# Shaping a nanobody against a bacterial head decoration protein

The nanobody covers a patch of the head decoration protein built mostly from loops, where threonines sit among acidic side chains.

Target sequence: MPVIIEGKRLNDILKWEESNYYSREKATIAAGQILTLAAVVGKQTANGKIYQIDFTASDGTENAYGFVIADYDAASGDIEGVVIVREAIVAKDSLVFPETATQPESDAALAQLKSAGIIEREEA

Starting nanobody (VHH): EVQLVESGGGLVQTGDSLRLSCAASGSNLDISGMAWFRQAPGKQRELVARVTRKGSTTYADFAKVRFTISRDTAKQTVYLQMSSLRPEDTAVYYCAVTAGHLSYWGQGTQVTVSS

A model of the two together, with the target as the first chain:
């Protein structure tokens, strides 16, 4: 959290989606994951579970699957969550990447999200 | 949980070399990447170099020629060989590890390069 104030709200991040029935998918957040609102996530190919995007992995989680729309604390085991995976507009620079991500890595992930119809936009 | 122990920092002169090391330990280690970052006073922390489980490396532009990252997978240790050090390389150097898809940071080791 870069600023000590109340956390961001979903409306500060998600500006439009095609519909919550279309753009959102239920998903299993893998045990051990701590995800904040707007965190970009990957999906592990072998188990289909959701992890924080990991640009150093080779198990599928290195690719941007979508982003979460709530905080999730899976420290005690798998939990069910919701991920935006397609057709949405988000505020520019609102998505959250790992602290160890480089700018080229986050740019590539944003391009993957754009190919799924998830785009960033400045307001007005 | 992953514990990181960094070593190899110190005071050196322009043109000298240093080798930093960082050993990772803990239960259930599933390390996908190991990296060095640095932070000079008043500046943002920046990547120096990273190596993945498969051996792919990434270097910042300032490091591409003068620094080499390597790892010893048996010891779960990452090294940064720094050559031709300059005063602008003065910073705290941090080890960073991605394990279980989470990031862990060492406490840092000071490198000071005098004229």
């Amino acid at each position: 959290m870069p600023v000590i104030i109340e956390g961001k709200r979903l409306n500060d991040i998600l500006k439009w989606e095609e519909s919550n029935y279309y753009s959102r998918e239920k998903a299993t957040i893998a045990a051990g994951q701590i995800l904040t609102l707007a965190a970009v996530v990957g999906k592990q190919t072998a188990n289909g579970k959701i992890y924080q995007i990991d640009f150093t992995a080779s198990d599928g989680t290195e690719n941007a699957y979508g982003f979460v729309i709530a905080d999730y604390d899976a420290a005690s085991g798998d939990i069910e969550g919701v991920v935006i995976v397609r057709e949405a507009i988000v505020a520019k620079d609102s998505l959250v990447f790992p602290e160890t991500a480089t700018q080229p890595e986050s740019d590539a992930a944003l391009a993957q999200l754009k190919s799924a119809g998830i785009i960033e936009r400045e307001e007005a | 949980e992953v514990q990181l122990v960094e070593s190899g920092g110190g005071l050196v002169q322009t043109g000298d070399s240093l080798r930093l090391s960082c050993a990772a330990s803990g239960s259930n280690l599933d390390i996908s990447g190991m990296a060095w970052f640095r932070q000079a006073p008043g500046k943002q922390r920046e990547l120096v170099a990273r190596v993945t489980r498969k051996g792919s490396t990434t270097y910042a532009d300032f490091a591409k020629v003068r620094f080499t990252i390597s790892r010893d997978t048996a010891k779960q240790t990452v090294y940064l060989q720094m050559s031709s050090l300059r005063p602008e390389d003065t910073a705290v150097y941090y080890c960073a590890v991605t394990a279980g898809h989470l990031s862990y940071w060492g406490q840092g080791t000071q490198v000071t390069v005098s004229s």

All structures and effects on binding come from computer modelling, not measurement. Numbering runs sequentially along each chain rather than following an antibody scheme. Each round makes swaps in the template, the best design so far. Target residues are always marked as such, and all others are the nanobody's.

## CDR1 and CDR3

Problem 1. S32 in CDR1 hydrogen-bonds to target D54 and T56, G33 grazes target T56, and L102 in CDR3 has no steady partner. What follows from S32Q, G33M and L102F?

Solution. Predicted binding is greatly reduced, and the model cannot place the nanobody reliably. All three side chains grow, so crowding is possible, but no single swap can be blamed.

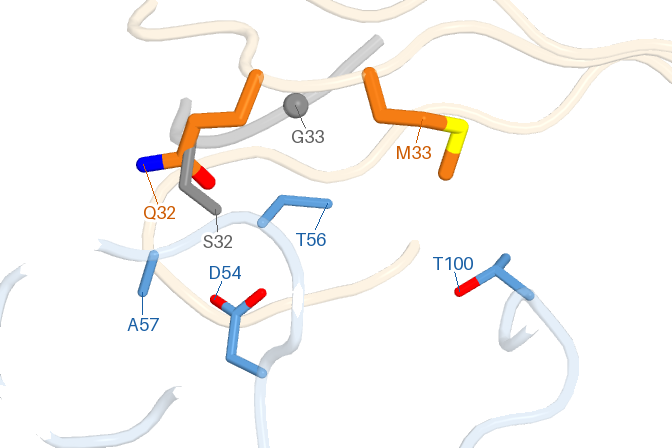
S32Q and G33M beside target D54, T56 and T100, with old side chains in gray, new ones in orange and target residues in blue. These views use one predicted model apiece and draw its polar contacts as dashes; the text counts only contacts that most of the models share.

Problem 2. In CDR3, A96 just reaches target T100, and L102 lacks a stable contact. How do A96D and L102W fare?

Solution. This variant is predicted to bind far more weakly, and its position is uncertain. A partly buried charge or an oversized ring could be responsible.

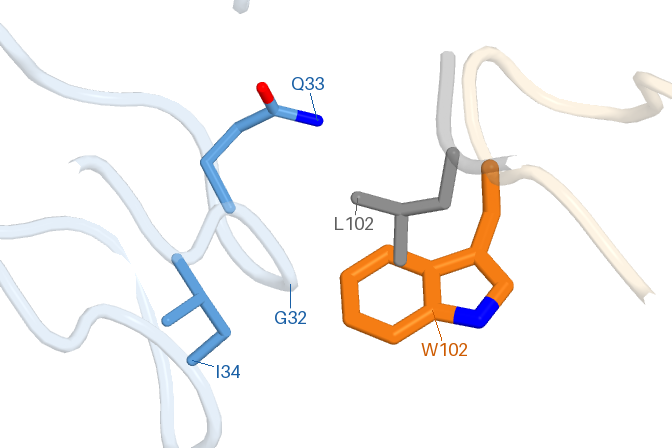
L102W near target G32, Q33 and I34.

Problem 3. G33 only skims target T56. What does G33F do alone?

Solution. It sharply reduces predicted binding and leaves no dependable complex. A broad, rigid ring may not fit here.

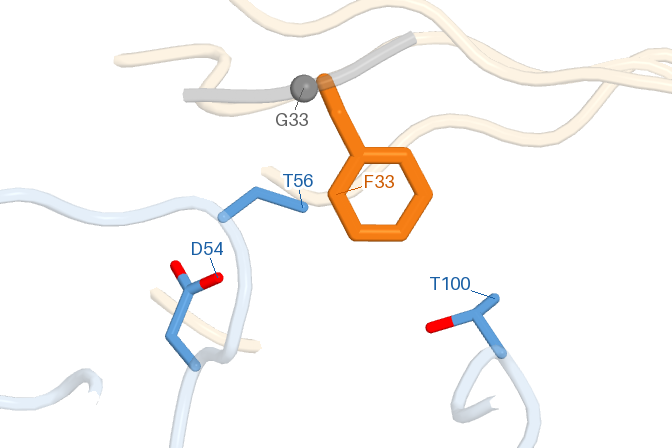
G33F with target D54, T56 and T100.

Problem 4. In CDR3, the G100 backbone hydrogen-bonds to target Q33, and S103 to target T100. What about G100S with S103Y?

Solution. Predicted binding is essentially unchanged, so the template stays. Y103 lies against target Q52, P98 and T100 and bonds to the backbone of target I53. H101 takes over the backbone bond to target Q33, while K54 leaves target S58. Gains and losses may cancel.

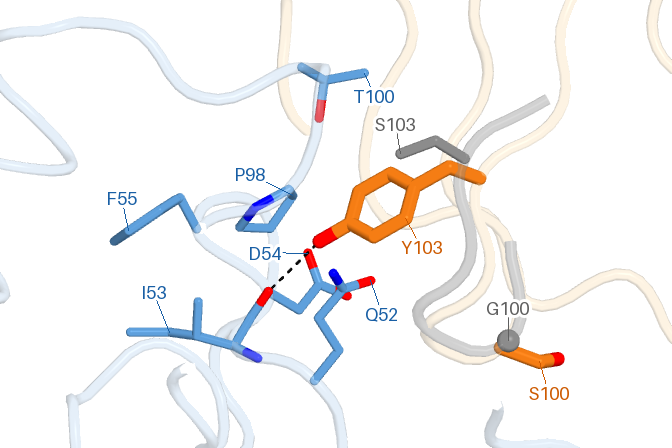
S103Y and G100S with target Q52, I53, P98 and T100.

Problem 5. S103 makes one hydrogen bond, to target T100. What happens with S103E?

Solution. Predicted binding is improved, and S103E enters the template. The glutamate keeps that bond, adds bonds to the backbone of target E99 and T100, and rests along target P98 to T100. H101 gains a backbone bond to target Q52, while L47 and K54 lose contacts. The longer reach and snug fit against the loop probably outweigh the nearby negative charge of target E99.

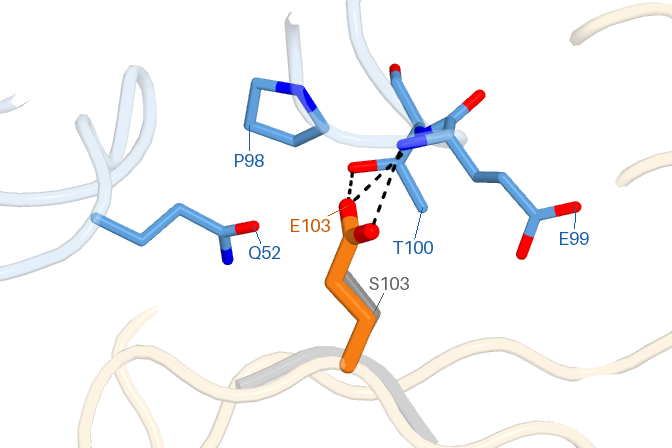
S103E beside target P98, E99 and T100.

Problem 6. S32 bonds to target D54 and T56, and A96 lightly touches target T100. How do S32D and A96I compare?

Solution. The pair is predicted to bind much more weakly. I96 meets target T100, but D32 loses serine's hydrogen bonds and sits close to target D54. H101 also loses its bond to target Q52. Repulsion between the aspartates is a plausible cause, though neither swap is tested alone.

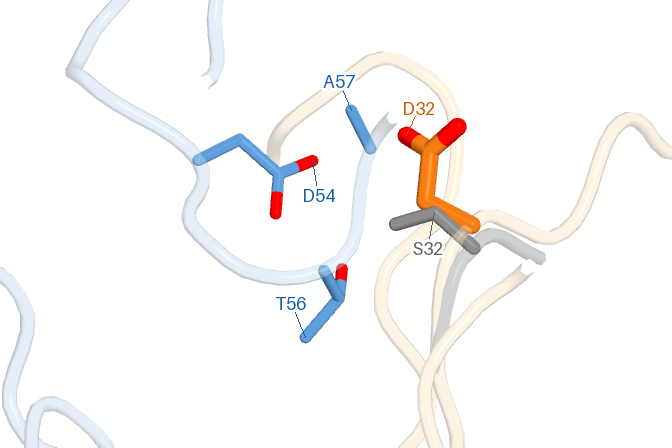
S32D near target D54, T56 and A57.

Problem 7. S32 bonds to target D54 and T56, and K54 in CDR2 brushes target S58. H101 lies against target Y51 and D54 and bonds to target Q52, D59 and T61. What do S32K, K54H and H101I bring?

Solution. Predicted binding is greatly reduced, with no trustworthy placement. Isoleucine cannot make histidine's side-chain hydrogen bonds, which makes H101I a suspect, but the other swaps may contribute.

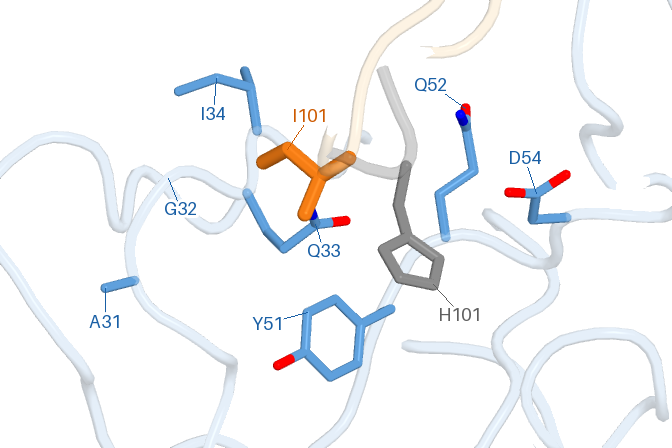
H101I laid onto the template's pose, with target Q33, Y51, Q52 and D54.

Problem 8. S32 still bonds to target D54 and T56, with G33 at the fringe of target T56. What comes of S32T and G33L?

Solution. The nanobody is predicted to bind more tightly, and both swaps join the template. T32 keeps the bond to target T56, and L33 settles against target T56 and T100. R50 and T52 leave target T56, and H101 loses its bond to target Q52, but R50 and T58 reach target T102 and F37 meets target E99. Leucine may fill the gap between two threonines with a shape that phenylalanine cannot match, although the credit belongs to the pair.

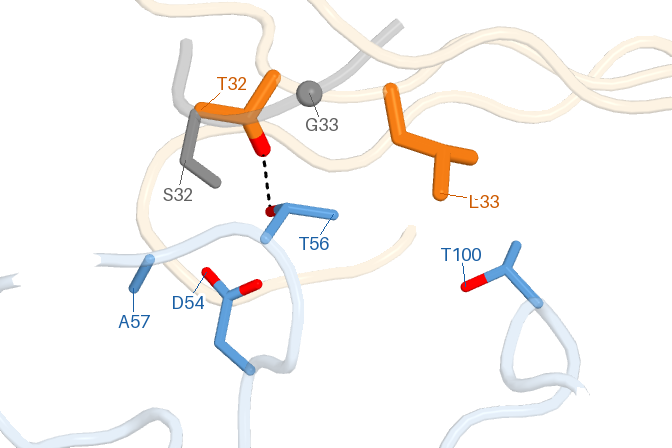
S32T and G33L with target D54, T56 and T100.

Problem 9. A96 grazes target T100, while E103 lies along target P98 to T100 and bonds to target E99 and T100. What is the effect of A96T and E103I?

Solution. Predicted binding stays about level, and the template is kept. T96 remains peripheral, and I103 contacts target P98 and T100 without hydrogen bonds. Nonpolar contact may compensate here, suggesting that glutamate's bonds are not indispensable.

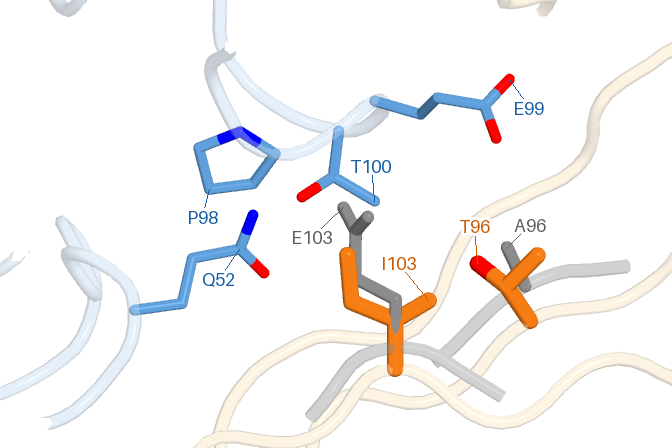
E103I and A96T beside target P98, E99 and T100.

## CDR2 and the target's helix

Problem 10. R50 in CDR2 bonds to the backbone of target T100, rests on target T102 and forms a salt bridge with target E105 in a helix. How does R50N fare?

Solution. Predicted binding is severely reduced, and no convincing complex emerges. Asparagine is neutral and probably too short to span those partners.

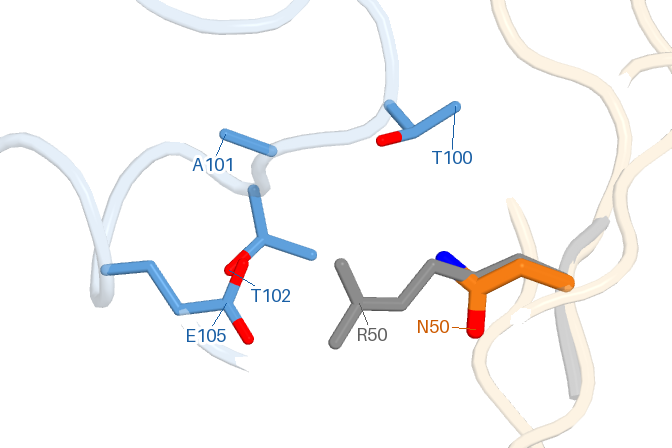
R50N laid onto the template's pose, with target T100, T102 and E105.

Problem 11. R50 links target T100, T102 and E105. What if the swap is R50P?

Solution. Predicted binding is roughly unchanged, and the template stands. However, the nanobody docks differently, with P50 against target A108. This is a different interface, so it does not show that proline can do arginine's job.

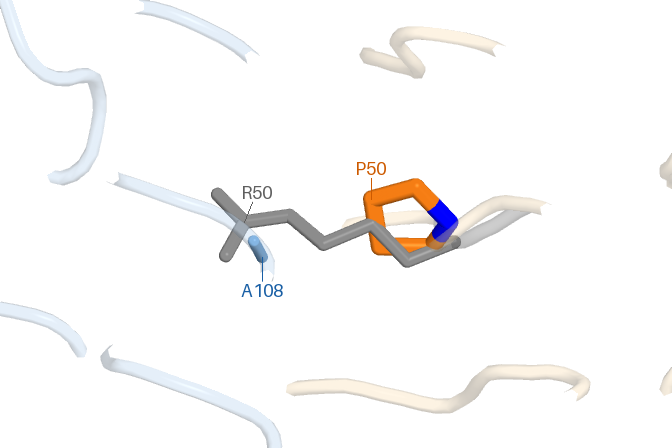
R50P near target A108, with the old binder laid onto the new pose.

Problem 12. R50 pairs with target E105 and contacts target T100 and T102. What does R50K do?

Solution. The lysine variant is predicted to bind more weakly. It keeps the salt bridge and backbone bond, but both it and T58 lose target T102. Arginine's broad, flat tip seems to offer something beyond charge in this pose.

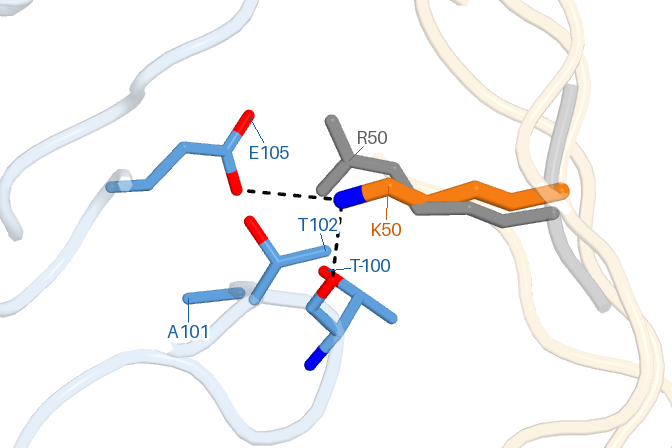
R50K with target T100, T102 and E105.

## CDR2 and CDR3

Problem 13. K54 now has no steady partner. T98 in CDR3 skims target D54, T56 and T100, and L102 leans on target Q33. What follows from K54D, T98V and L102V?

Solution. Predicted binding is improved, and all three are carried forward. V98 sits against target T100, V102 only brushes target G32 and Q33, and the nanobody's D54 makes no stable contact. Trading a hydroxyl for a methyl at 98 may suit the methyl of target T100, but the three effects cannot be separated.

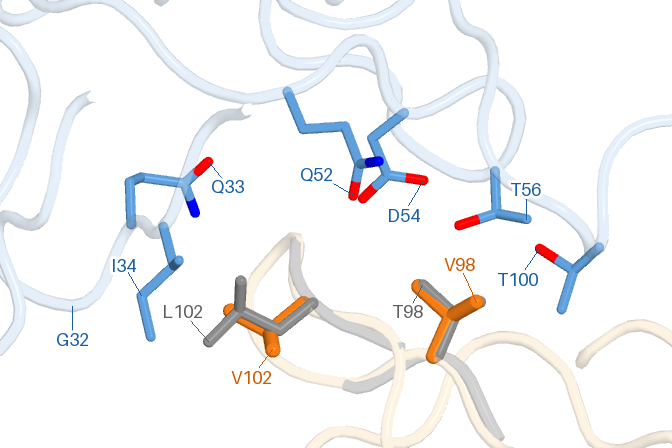
T98V and L102V with target G32, Q33, T56 and T100.

Problem 14. R50 still spans target T100, T102 and E105. How does R50S compare?

Solution. Predicted binding is reduced. The nanobody adopts another pose, with S50 just reaching target A108. As with proline, removing the long positive side chain appears to release the original arrangement.

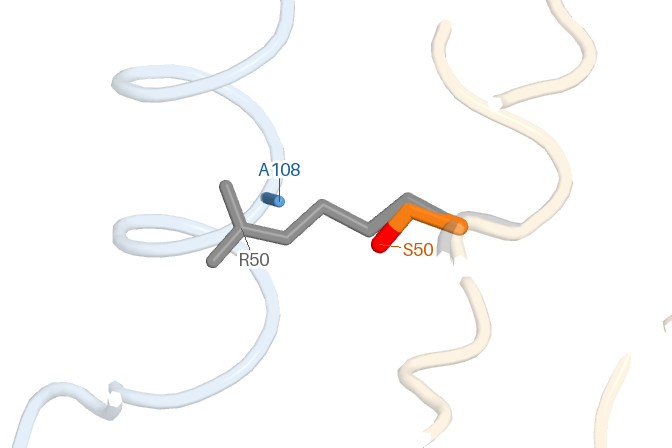
R50S near target A108, with the old binder laid onto the new pose.

## The three loops around target T100

Problem 15. L33 lies against target T56 and T100. What happens with L33T?

Solution. This single swap is predicted to bind far more weakly. The nanobody shifts, leaving T33 faintly touching target Y22. R50 loses target T102, and H101 loses its bonds to target Q33 and T61. Threonine is probably too short and polar to fill leucine's place.

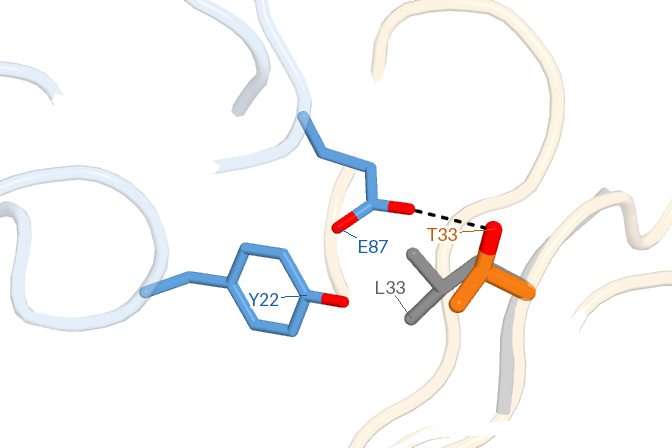
L33T with target Y22 and E87, the old binder laid onto the new pose.

Problem 16. T32 bonds to target T56, R50 links target T100, T102 and E105, and V98 contacts target T100. What do T32L, R50N and V98G yield?

Solution. Predicted binding is greatly reduced, without a reliable placement. R50N did the same alone, so little can be learned about its companions.

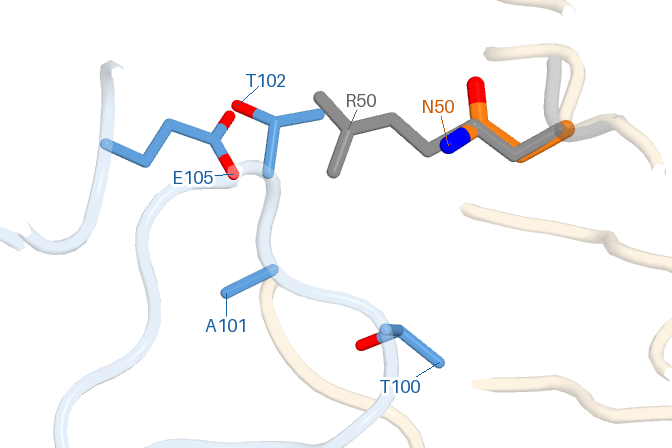
R50N laid onto the template's pose, beside target T100, T102 and E105.

Problem 17. R50 holds target T100, T102 and E105, while V102 grazes target G32 and Q33. What about R50P with V102D?

Solution. Here predicted binding is reduced. The pose changes again, with P50 on target A108 and D102 skimming target T102. Since the template has also changed since round 11, V102D cannot be singled out.

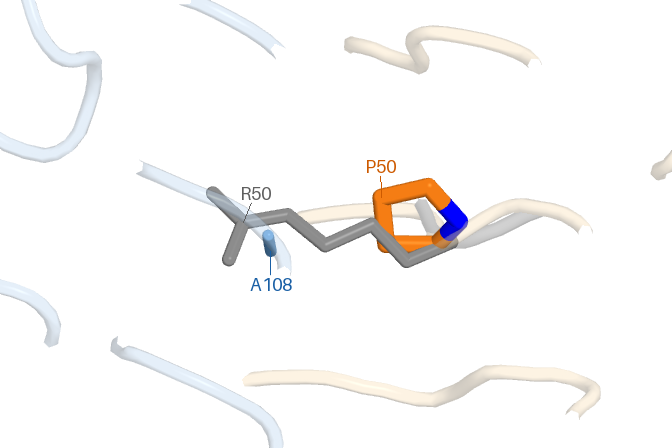
R50P beside target A108, with the old binder laid onto the new pose.

Problem 18. R50 reaches target T100, T102 and E105, V98 touches target T100, and E103 bonds to target E99 and T100. How do R50Y, V98L and E103Y fare?

Solution. The trio is predicted to bind much more weakly. Both tyrosines hydrogen-bond to target T100, but the salt bridge and the backbone bonds from 103 disappear. L98 no longer sits against target T100, and H101 loses its bond to target T61. These losses probably add up.

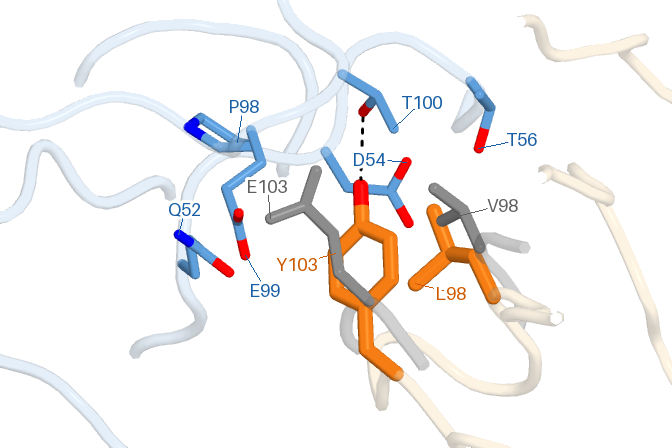
E103Y and V98L with target D54, T56, P98 and T100.

## What this target wants

The best design comes from round 13 and carries S32T, G33L, K54D, T98V, L102V and S103E. It has a confidently modelled interface and is predicted to bind far more tightly than the start.

Final sequence: EVQLVESGGGLVQTGDSLRLSCAASGSNLDITLMAWFRQAPGKQRELVARVTRDGSTTYADFAKVRFTISRDTAKQTVYLQMSSLRPEDTAVYYCAVVAGHVEYWGQGTQVTVSS

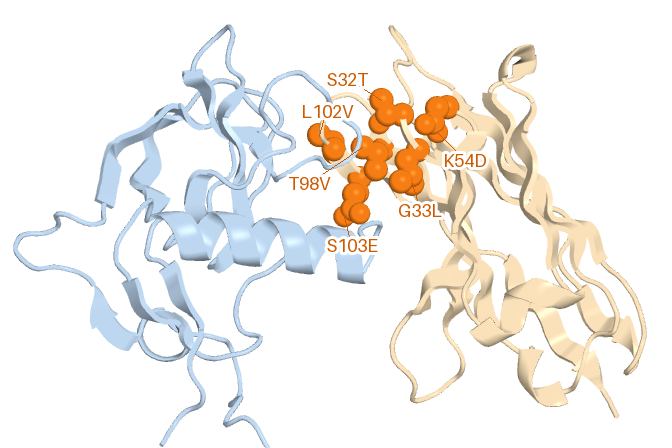
The whole final complex, with the target in pale blue, the nanobody in pale orange and the changed side chains as orange spheres.

The predictions favor surrounding target T100 with L33, F37 and V98. At 33 they favor leucine, a nonpolar side chain reaching both target T56 and T100. At 32 they favor a small hydroxyl-bearing residue that bonds to target T56.

The preferred polar anchors are arginine at 50, spanning target T100, T102 and E105, and histidine at 101, bonding to target Q33, D54, D59 and T61, though H101 is never swapped alone. Position 103 suits a side chain that lies along target P98 and T100: glutamate adds backbone bonds, and isoleucine is tolerated alongside A96T. Framework R45 and W105 meet target E99, but neither is varied.

The clearest things to avoid are phenylalanine or threonine at 33 and replacement of R50, which reduces predicted binding or changes the pose. Charged or large residues at 32 and aromatic rings at 102 also look unfavorable, but that evidence comes only from combined swaps.